Designing a minibinder against a bacterial luciferase domain-containing protein

The target is a bacterial protein annotated as containing a luciferase domain, and the binder has 84 residues.

Target sequence: MSVKGAQVRITQSVTSWAGVTVQPHRFGGVEYVIGKREVGHIHGDHMVDIPFPKKVRDVLVAEGRAQPHHLLPETGWISFYLWQEEDVENAIALFRESYKIAQKQKSKSLEV

Starting binder: SKYEEYKALLKAYEKEKKNGKTPKEKRKRLAKAAKKISPDLGDLVDQWFEGVDEDDDEAMDEELSDFGKFLKRTIKELKKKLNQ

Co-folded model of the target and the binder:
């Protein structure tokens, strides 16, 4: 279960988004951050973990786009496994949804 | 021990549950207490609340409550392992 080069390709795409930076994640992975908010992280070429509000996580799981987080199924985190080539683009789409929510949360905070 | 670390974190959680601070401040104080106990527990608290709108008090209160339930369940599981 992996897609060769997925970590490099996903990193290139996600860090191209305005305000996104990359930092080390445990076990040799990387995480993508905007301000203080984690957009998500990747473990090698085989899986990604992405935080969402619980209601959004529930929809993504119900739609079959992701699974509950492999260690923290009680939370709004999802896990998504990279089995085949199209999963790279699917993972990027999931990261982009987290990114949009993070931007909306930041914009909402500034209005107050 | 992992069991003792989780018990210490639950004690810190119960202290924060009782005070009148905002949910956002409670999370920050809980994260600080967790890091003081161990790096792994600090990481756990940070991860638990990621994705939640920290300015949404209702959502934050729900996540804080669920975290307390998670701690209590985990302590029970760790105690069972010590008896084996």
């Amino acid at each position: 279960m992996s897609v060769k080069g997925a970590q490099v390709r996903i990193t290139q795409s996600v860090t191209s988004w305005a305000g996104v930076t990359v930092q080390p994640h445990r076990f040799g992975g990387v995480e993508y951050v905007i301000g203080k908010r984690e957009v998500g992280h990747i473990h090698g070429d085989h899986m990604v973990d992405i935080p969402f509000p619980k209601k959004v996580r529930d929809v993504l799981v119900a739609e079959g786009r992701a699974q509950p987080h492999h260690l923290l199924p009680e939370t709004g985190w999802i896990s998504f496994y990279l089995w085949q080539e199209e999963d790279v683009e699917n993972a990027i789409a999931l990261f982009r949804e987290s990114y949009k929510i993070a931007q909306k949360q930041k914009s909402k905070s500034l209005e107050v | 021990s992992k069991y003792e670390e989780y018990k210490a974190l639950l004690k810190a959680y119960e202290k924060e549950k009782k005070n009148g601070k905002t949910p956002k401040e409670k999370r920050k104080r809980l994260a600080k207490a967790a890091k003081k106990i161990s790096p792994d527990l600090g990481d756990l608290v940070d991860q638990w609340f990621e994705g939640v709108d920290e300015d949404d008090d209702e959502a934050m209160d729900e996540e804080l409550s669920d975290f307390g339930k998670f701690l209590k369940r985990t302590i029970k599981e760790l105690k069972k392992k010590l008896n084996q």

The target's site spans strands bearing Arg37, Glu38, Pro51 and Trp77, loops bearing Arg26, His69, Leu72, Glu74 and Thr75, and helices bearing Lys54, Gln105 and Lys108. The binder meets it with its third and fourth helices and the loop between them. All structures and outcomes here are computed predictions, untested by experiment.

I need a binder at least as good as the starting design. Does changing glutamine 47 to methionine and phenylalanine 70 to tryptophan clear that bar?

Result: Yes, it is predicted to surpass it. In the third helix, Met47 keeps glutamine's packing against the target's Leu72 and Trp77 and its backbone hydrogen bond to Trp77, and also reaches His69. Binder Leu44 now meets Leu72, while Trp70, in the fourth helix, only grazes the target. Methionine plausibly suits this nonpolar patch, but neither change can be credited alone. Both carry forward as the running best.

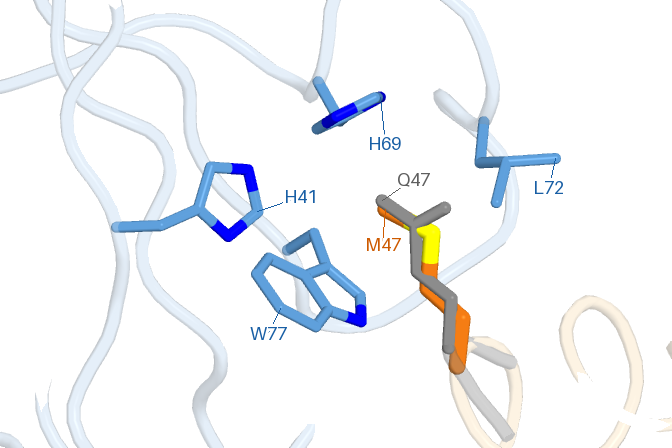
Glutamine 47 to methionine, with the old side chain gray, the new one orange, and target His41, His69, Leu72 and Trp77 blue. Dashes in these pictures mark polar contacts in a single prediction; the description keeps to bonds found in a majority of the models.

Is binding diminished by changing aspartate 53 to glutamate?

Result: Yes, predicted binding falls sharply. This loop aspartate rests against the target's Gln105 and forms a salt bridge with Lys108. Glutamate keeps the charge but yields no reliable pose, suggesting that length matters here.

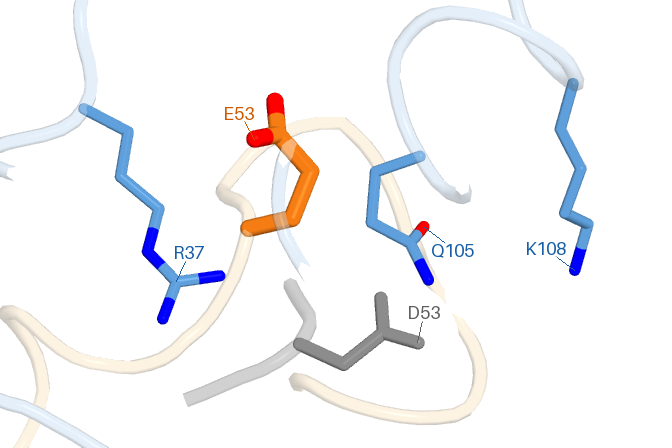
Aspartate 53 to glutamate, with target Arg37, Gln105 and Lys108.

Were the binder to carry aspartate 55 to leucine, how would it fare?

Result: Likely far worse than the running best. Asp55, in the same loop, only brushes the target's Lys108 and Ser109, yet with leucine the model cannot place the binder confidently. Such faint contacts do not explain the loss.

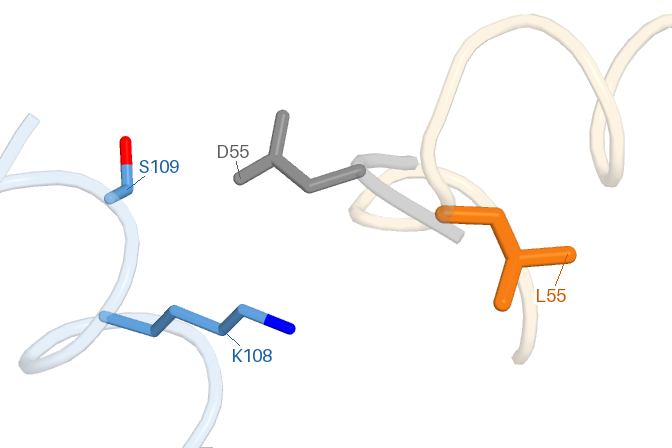
Aspartate 55 to leucine, with target Lys108 and Ser109.

Does the glutamate 63 to glutamine variant at least match the running best?

Result: Yes, the prediction puts it ahead. In the fourth helix, glutamate hardly reaches the target's Lys54, whereas glutamine hydrogen-bonds to the backbone of target Glu74. An amide can donate that bond and brings no negative charge toward Glu74, which may explain the gain. Binder Gly51 picks up a backbone hydrogen bond to target Gln105, while Leu44 leaves Leu72. Gln63 is kept.

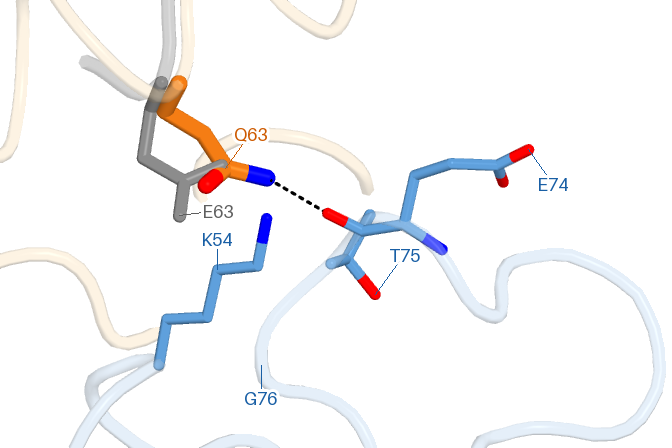
Glutamate 63 to glutamine, with target Lys54, Glu74, Thr75 and Gly76.

Is binding weakened by changing glutamate 50 to histidine and arginine 73 to histidine?

Result: Yes, greatly, in the prediction. The loop's Glu50 lies against the target's Glu38, Pro51 and Trp77 and hydrogen-bonds to the Glu38 backbone, while Arg73, in the fourth helix, pairs with target Glu74. The variant has no dependable pose, and the blame cannot be divided between the changes.

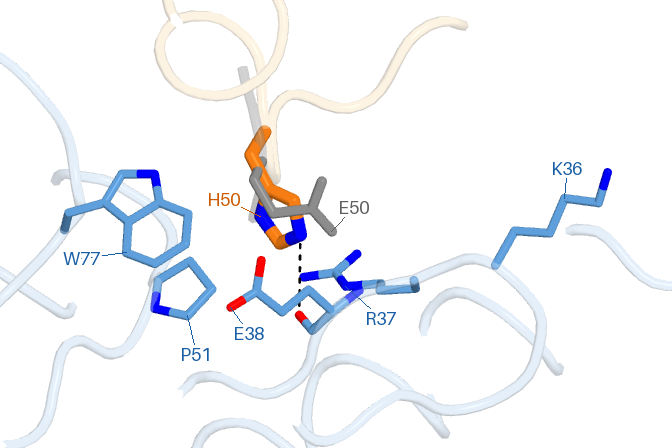
Glutamate 50 to histidine, with target Lys36, Arg37, Glu38, Pro51 and Trp77.

How would the binder fare with glutamate 50 to histidine and glutamate 54 to alanine?

Result: Likely much worse. His50 preserves glutamate's contacts and adds the target's Arg37, while Ala54, also in the loop, gives up a light touch on target Ser109. These contacts do not account for the drop, and either change could be responsible.

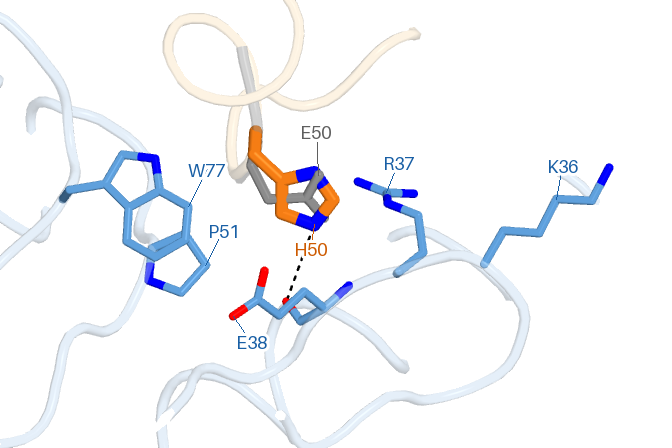
Glutamate 50 to histidine, with target Lys36, Arg37, Glu38, Pro51 and Trp77.

Does aspartate 55 to alanine meet the standard of the running best?

Result: No, it is predicted to fall far short. The light contact with target Lys108 and Ser109 gives way to an uncertain pose. Since small alanine fares as leucine does, losing aspartate seems to matter more than adding bulk.

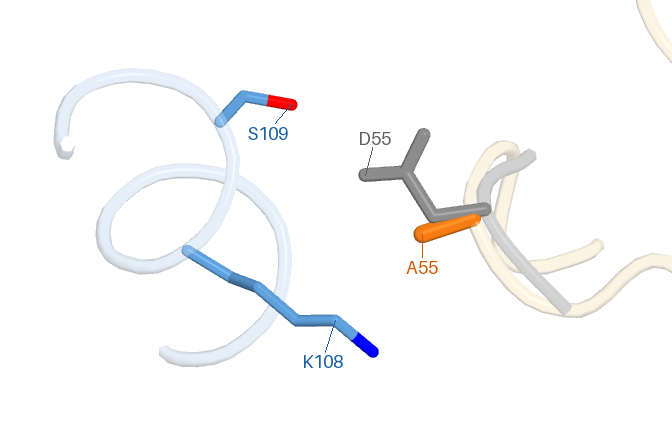
Aspartate 55 to alanine, laid onto the earlier design's pose, with target Lys108 and Ser109.

Is binding diminished by aspartate 55 to leucine now that Gln63 is present?

Result: Yes, the modelled loss is again large, with no trustworthy pose. Aspartate may help shape the binder's loop or complement the positive charge of target Lys108, though its slight contacts establish neither explanation.

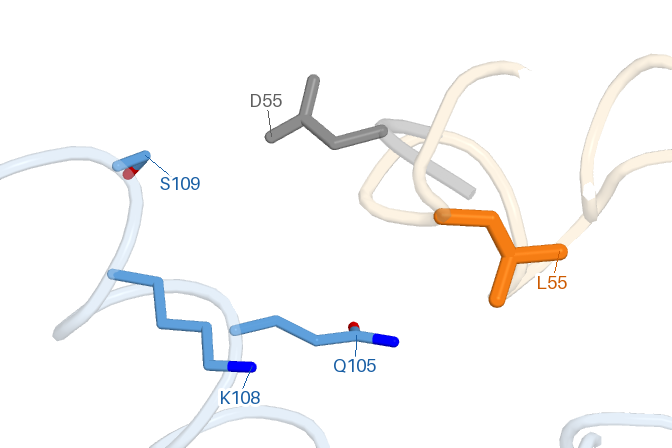
Aspartate 55 to leucine, with target Gln105, Lys108 and Ser109.

Were the binder to carry glutamate 50 to methionine, how would it compare?

Result: Likely better than the running best. Methionine gives up the hydrogen bond to the target's Glu38 backbone, but still packs against Glu38, Pro51 and Trp77 and extends to Arg37. A flexible, neutral chain probably fits these surfaces while removing a negative charge beside Glu38. Met50 carries forward.

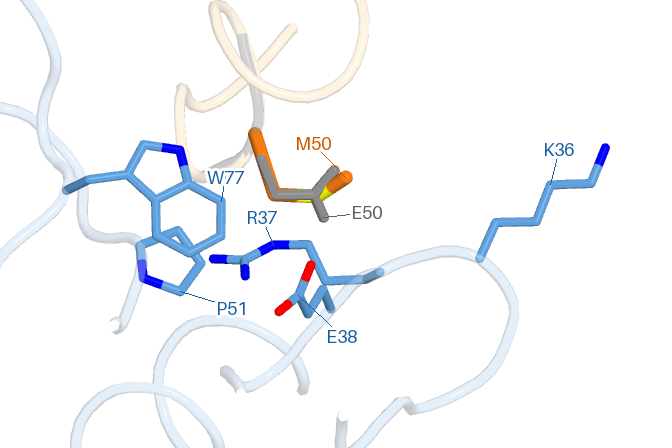
Glutamate 50 to methionine, with target Lys36, Arg37, Glu38, Pro51 and Trp77.

Does tryptophan 48 to methionine give a binder at least as good as the running best?

Result: No, it is computed to be far worse. From the third helix, tryptophan covers the target's Leu72, Glu74 and Thr75; methionine misses Glu74, and binder Met47 loses target His69. Binder Gln63 gains a hydrogen bond to Lys54 and Trp70 settles against Glu74, but these apparently cannot replace the broad ring.

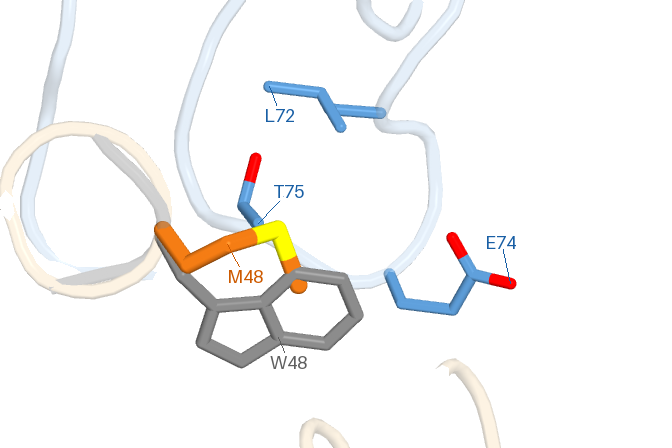
Tryptophan 48 to methionine, with target Leu72, Glu74 and Thr75.

Is binding reduced in the aspartate 53 to lysine variant?

Result: Yes, steeply, according to the model. Lysine trades the salt bridge with target Lys108 for contact with target Pro53. Binder Asp55 takes over the bridge, but Gly51 loses its bond to Gln105. Taken with the glutamate variant, this suggests a need for both short reach and negative charge.

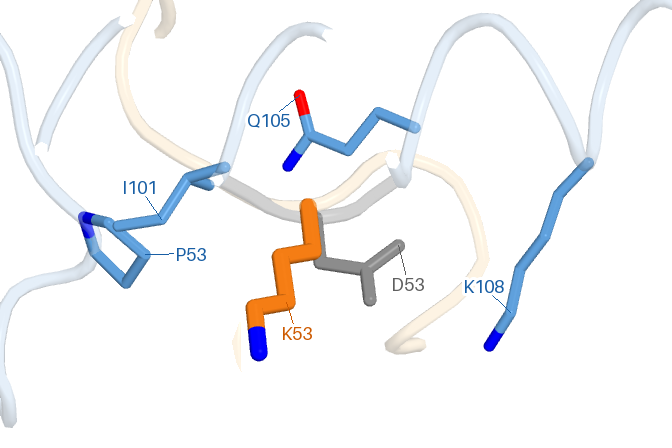
Aspartate 53 to lysine, with target Pro53, Ile101, Gln105 and Lys108.

How would a binder carrying methionine 50 to alanine and leucine 71 to isoleucine fare?

Result: Likely worse. Alanine retains the target's Pro51 and Trp77 but cannot reach Arg37 or Glu38. Binder Met47 loses His69, while Asp53 gains contact with Gln105. Position 71, in the fourth helix, has no lasting target contact either way. Reduced packing is a plausible cause, but the isoleucine may contribute.

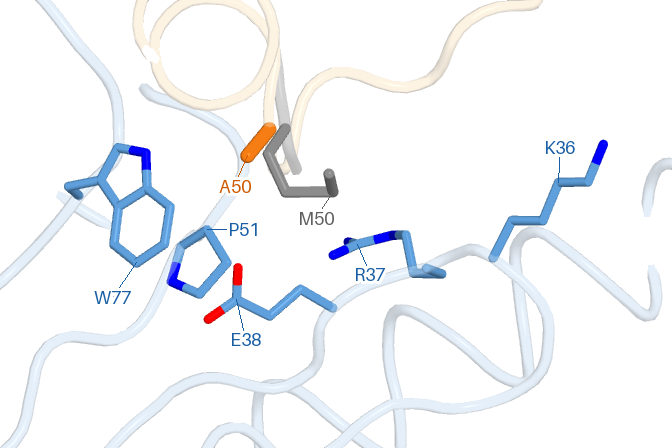
Methionine 50 to alanine, with target Lys36, Arg37, Glu38, Pro51 and Trp77.

Does alanine 33 to threonine keep up with the running best?

Result: Yes, it is predicted to roughly match it. This second-helix position makes no consistent contact with the target as either residue, which fits the indifference. The running best keeps alanine.

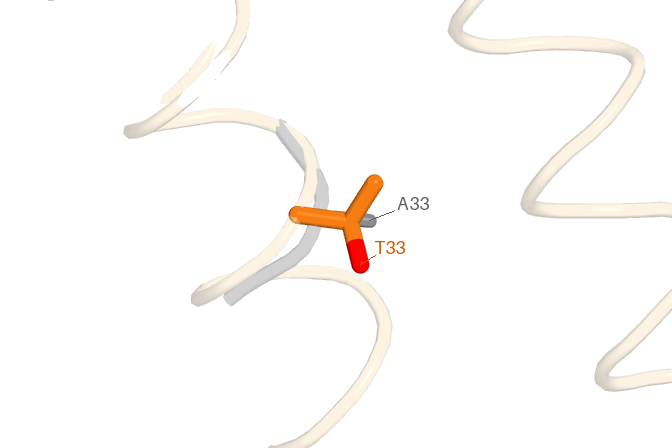
Alanine 33 to threonine, with no target residue near enough to draw.

Is binding diminished by glycine 51 to valine?

Result: Yes, the expected loss is large. Valine keeps the loop's backbone hydrogen bond to target Gln105 and adds packing against Pro51, Phe52 and Pro53, while binder Met47 loses His69. Despite the added contact, a branched side chain may strain the loop or shift the binder.

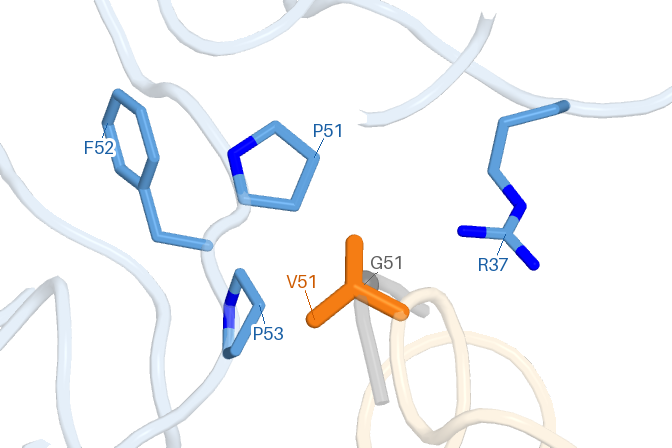
Glycine 51 to valine, with target Arg37, Pro51, Phe52 and Pro53.

Were the binder to carry methionine 50 to lysine, how would it do?

Result: Likely far worse. Lysine still lies against the target's Glu38, Pro51 and Trp77 and forms a salt bridge with Glu38, but loses Arg37. Bringing a positive charge near that arginine and onto a partly nonpolar surface may cost more than the bridge returns.

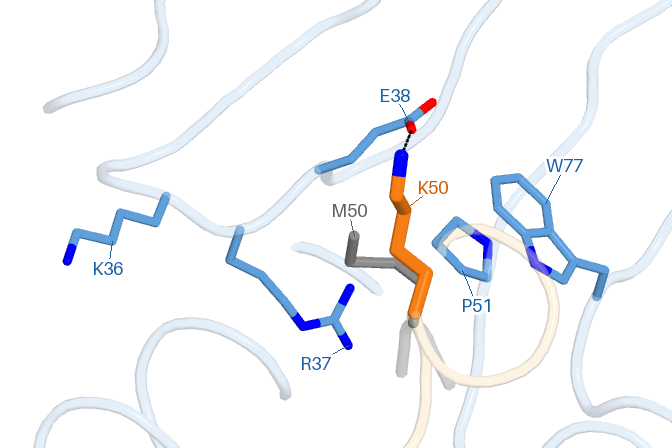
Methionine 50 to lysine, with target Lys36, Arg37, Glu38, Pro51 and Trp77.

Does arginine 73 to lysine hold the level of the running best?

Result: Yes, the two are predicted to be about equal. Arginine's salt bridge with target Glu74 disappears and lysine finds no stable partner, so that bridge seems to add little. Arginine stays.

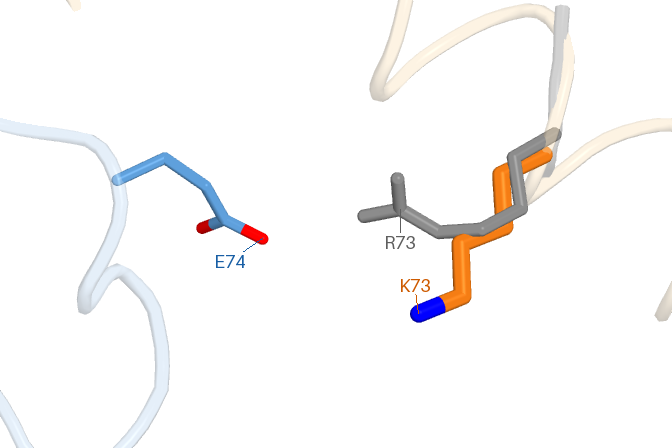
Arginine 73 to lysine, with target Glu74.

The best design overall combines glutamine 47 to methionine, glutamate 50 to methionine, glutamate 63 to glutamine and phenylalanine 70 to tryptophan. It is predicted to be far better than the start, with a confidently modelled interface.

Final binder: SKYEEYKALLKAYEKEKKNGKTPKEKRKRLAKAAKKISPDLGDLVDMWFMGVDEDDDEAMDEQLSDFGKWLKRTIKELKKKLNQ

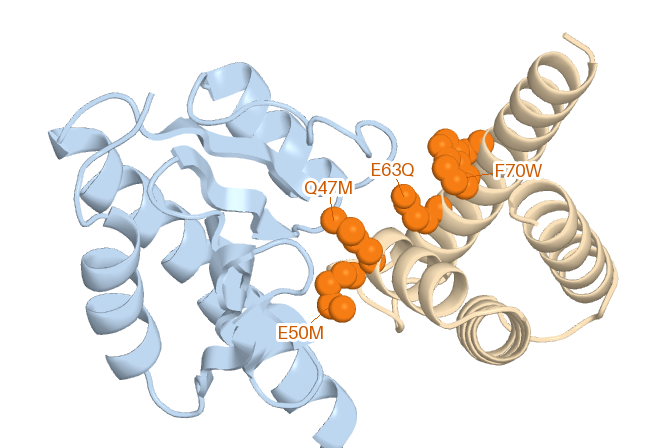
The final complex, with the target pale blue, the binder pale orange and side chains that differ from the start as orange spheres.

The predictions favor nonpolar packing around the target's Leu72, Pro51 and Trp77: a broad tryptophan at binder position 48, a flexible, neutral methionine at 50, and methionine at 47, though that change is assessed only alongside Trp70. They favor glutamine at 63, bonding to the target's Glu74 backbone, and glycine at 51 with aspartates at 53 and 55, facing the target's Gln105 and Lys108. Binder Asp40 and Asp43 pair with target Arg26, and Asp66 with Lys54, but their importance is unexplored. Position 33 tolerates threonine, and 73 tolerates lysine.

The predictions discourage a charge at binder position 50, a smaller side chain at 48, added bulk at 51, a longer or positive residue at 53, and nonpolar replacements at 55. Extra contacts or a new salt bridge do not by themselves ensure better predicted binding to this target.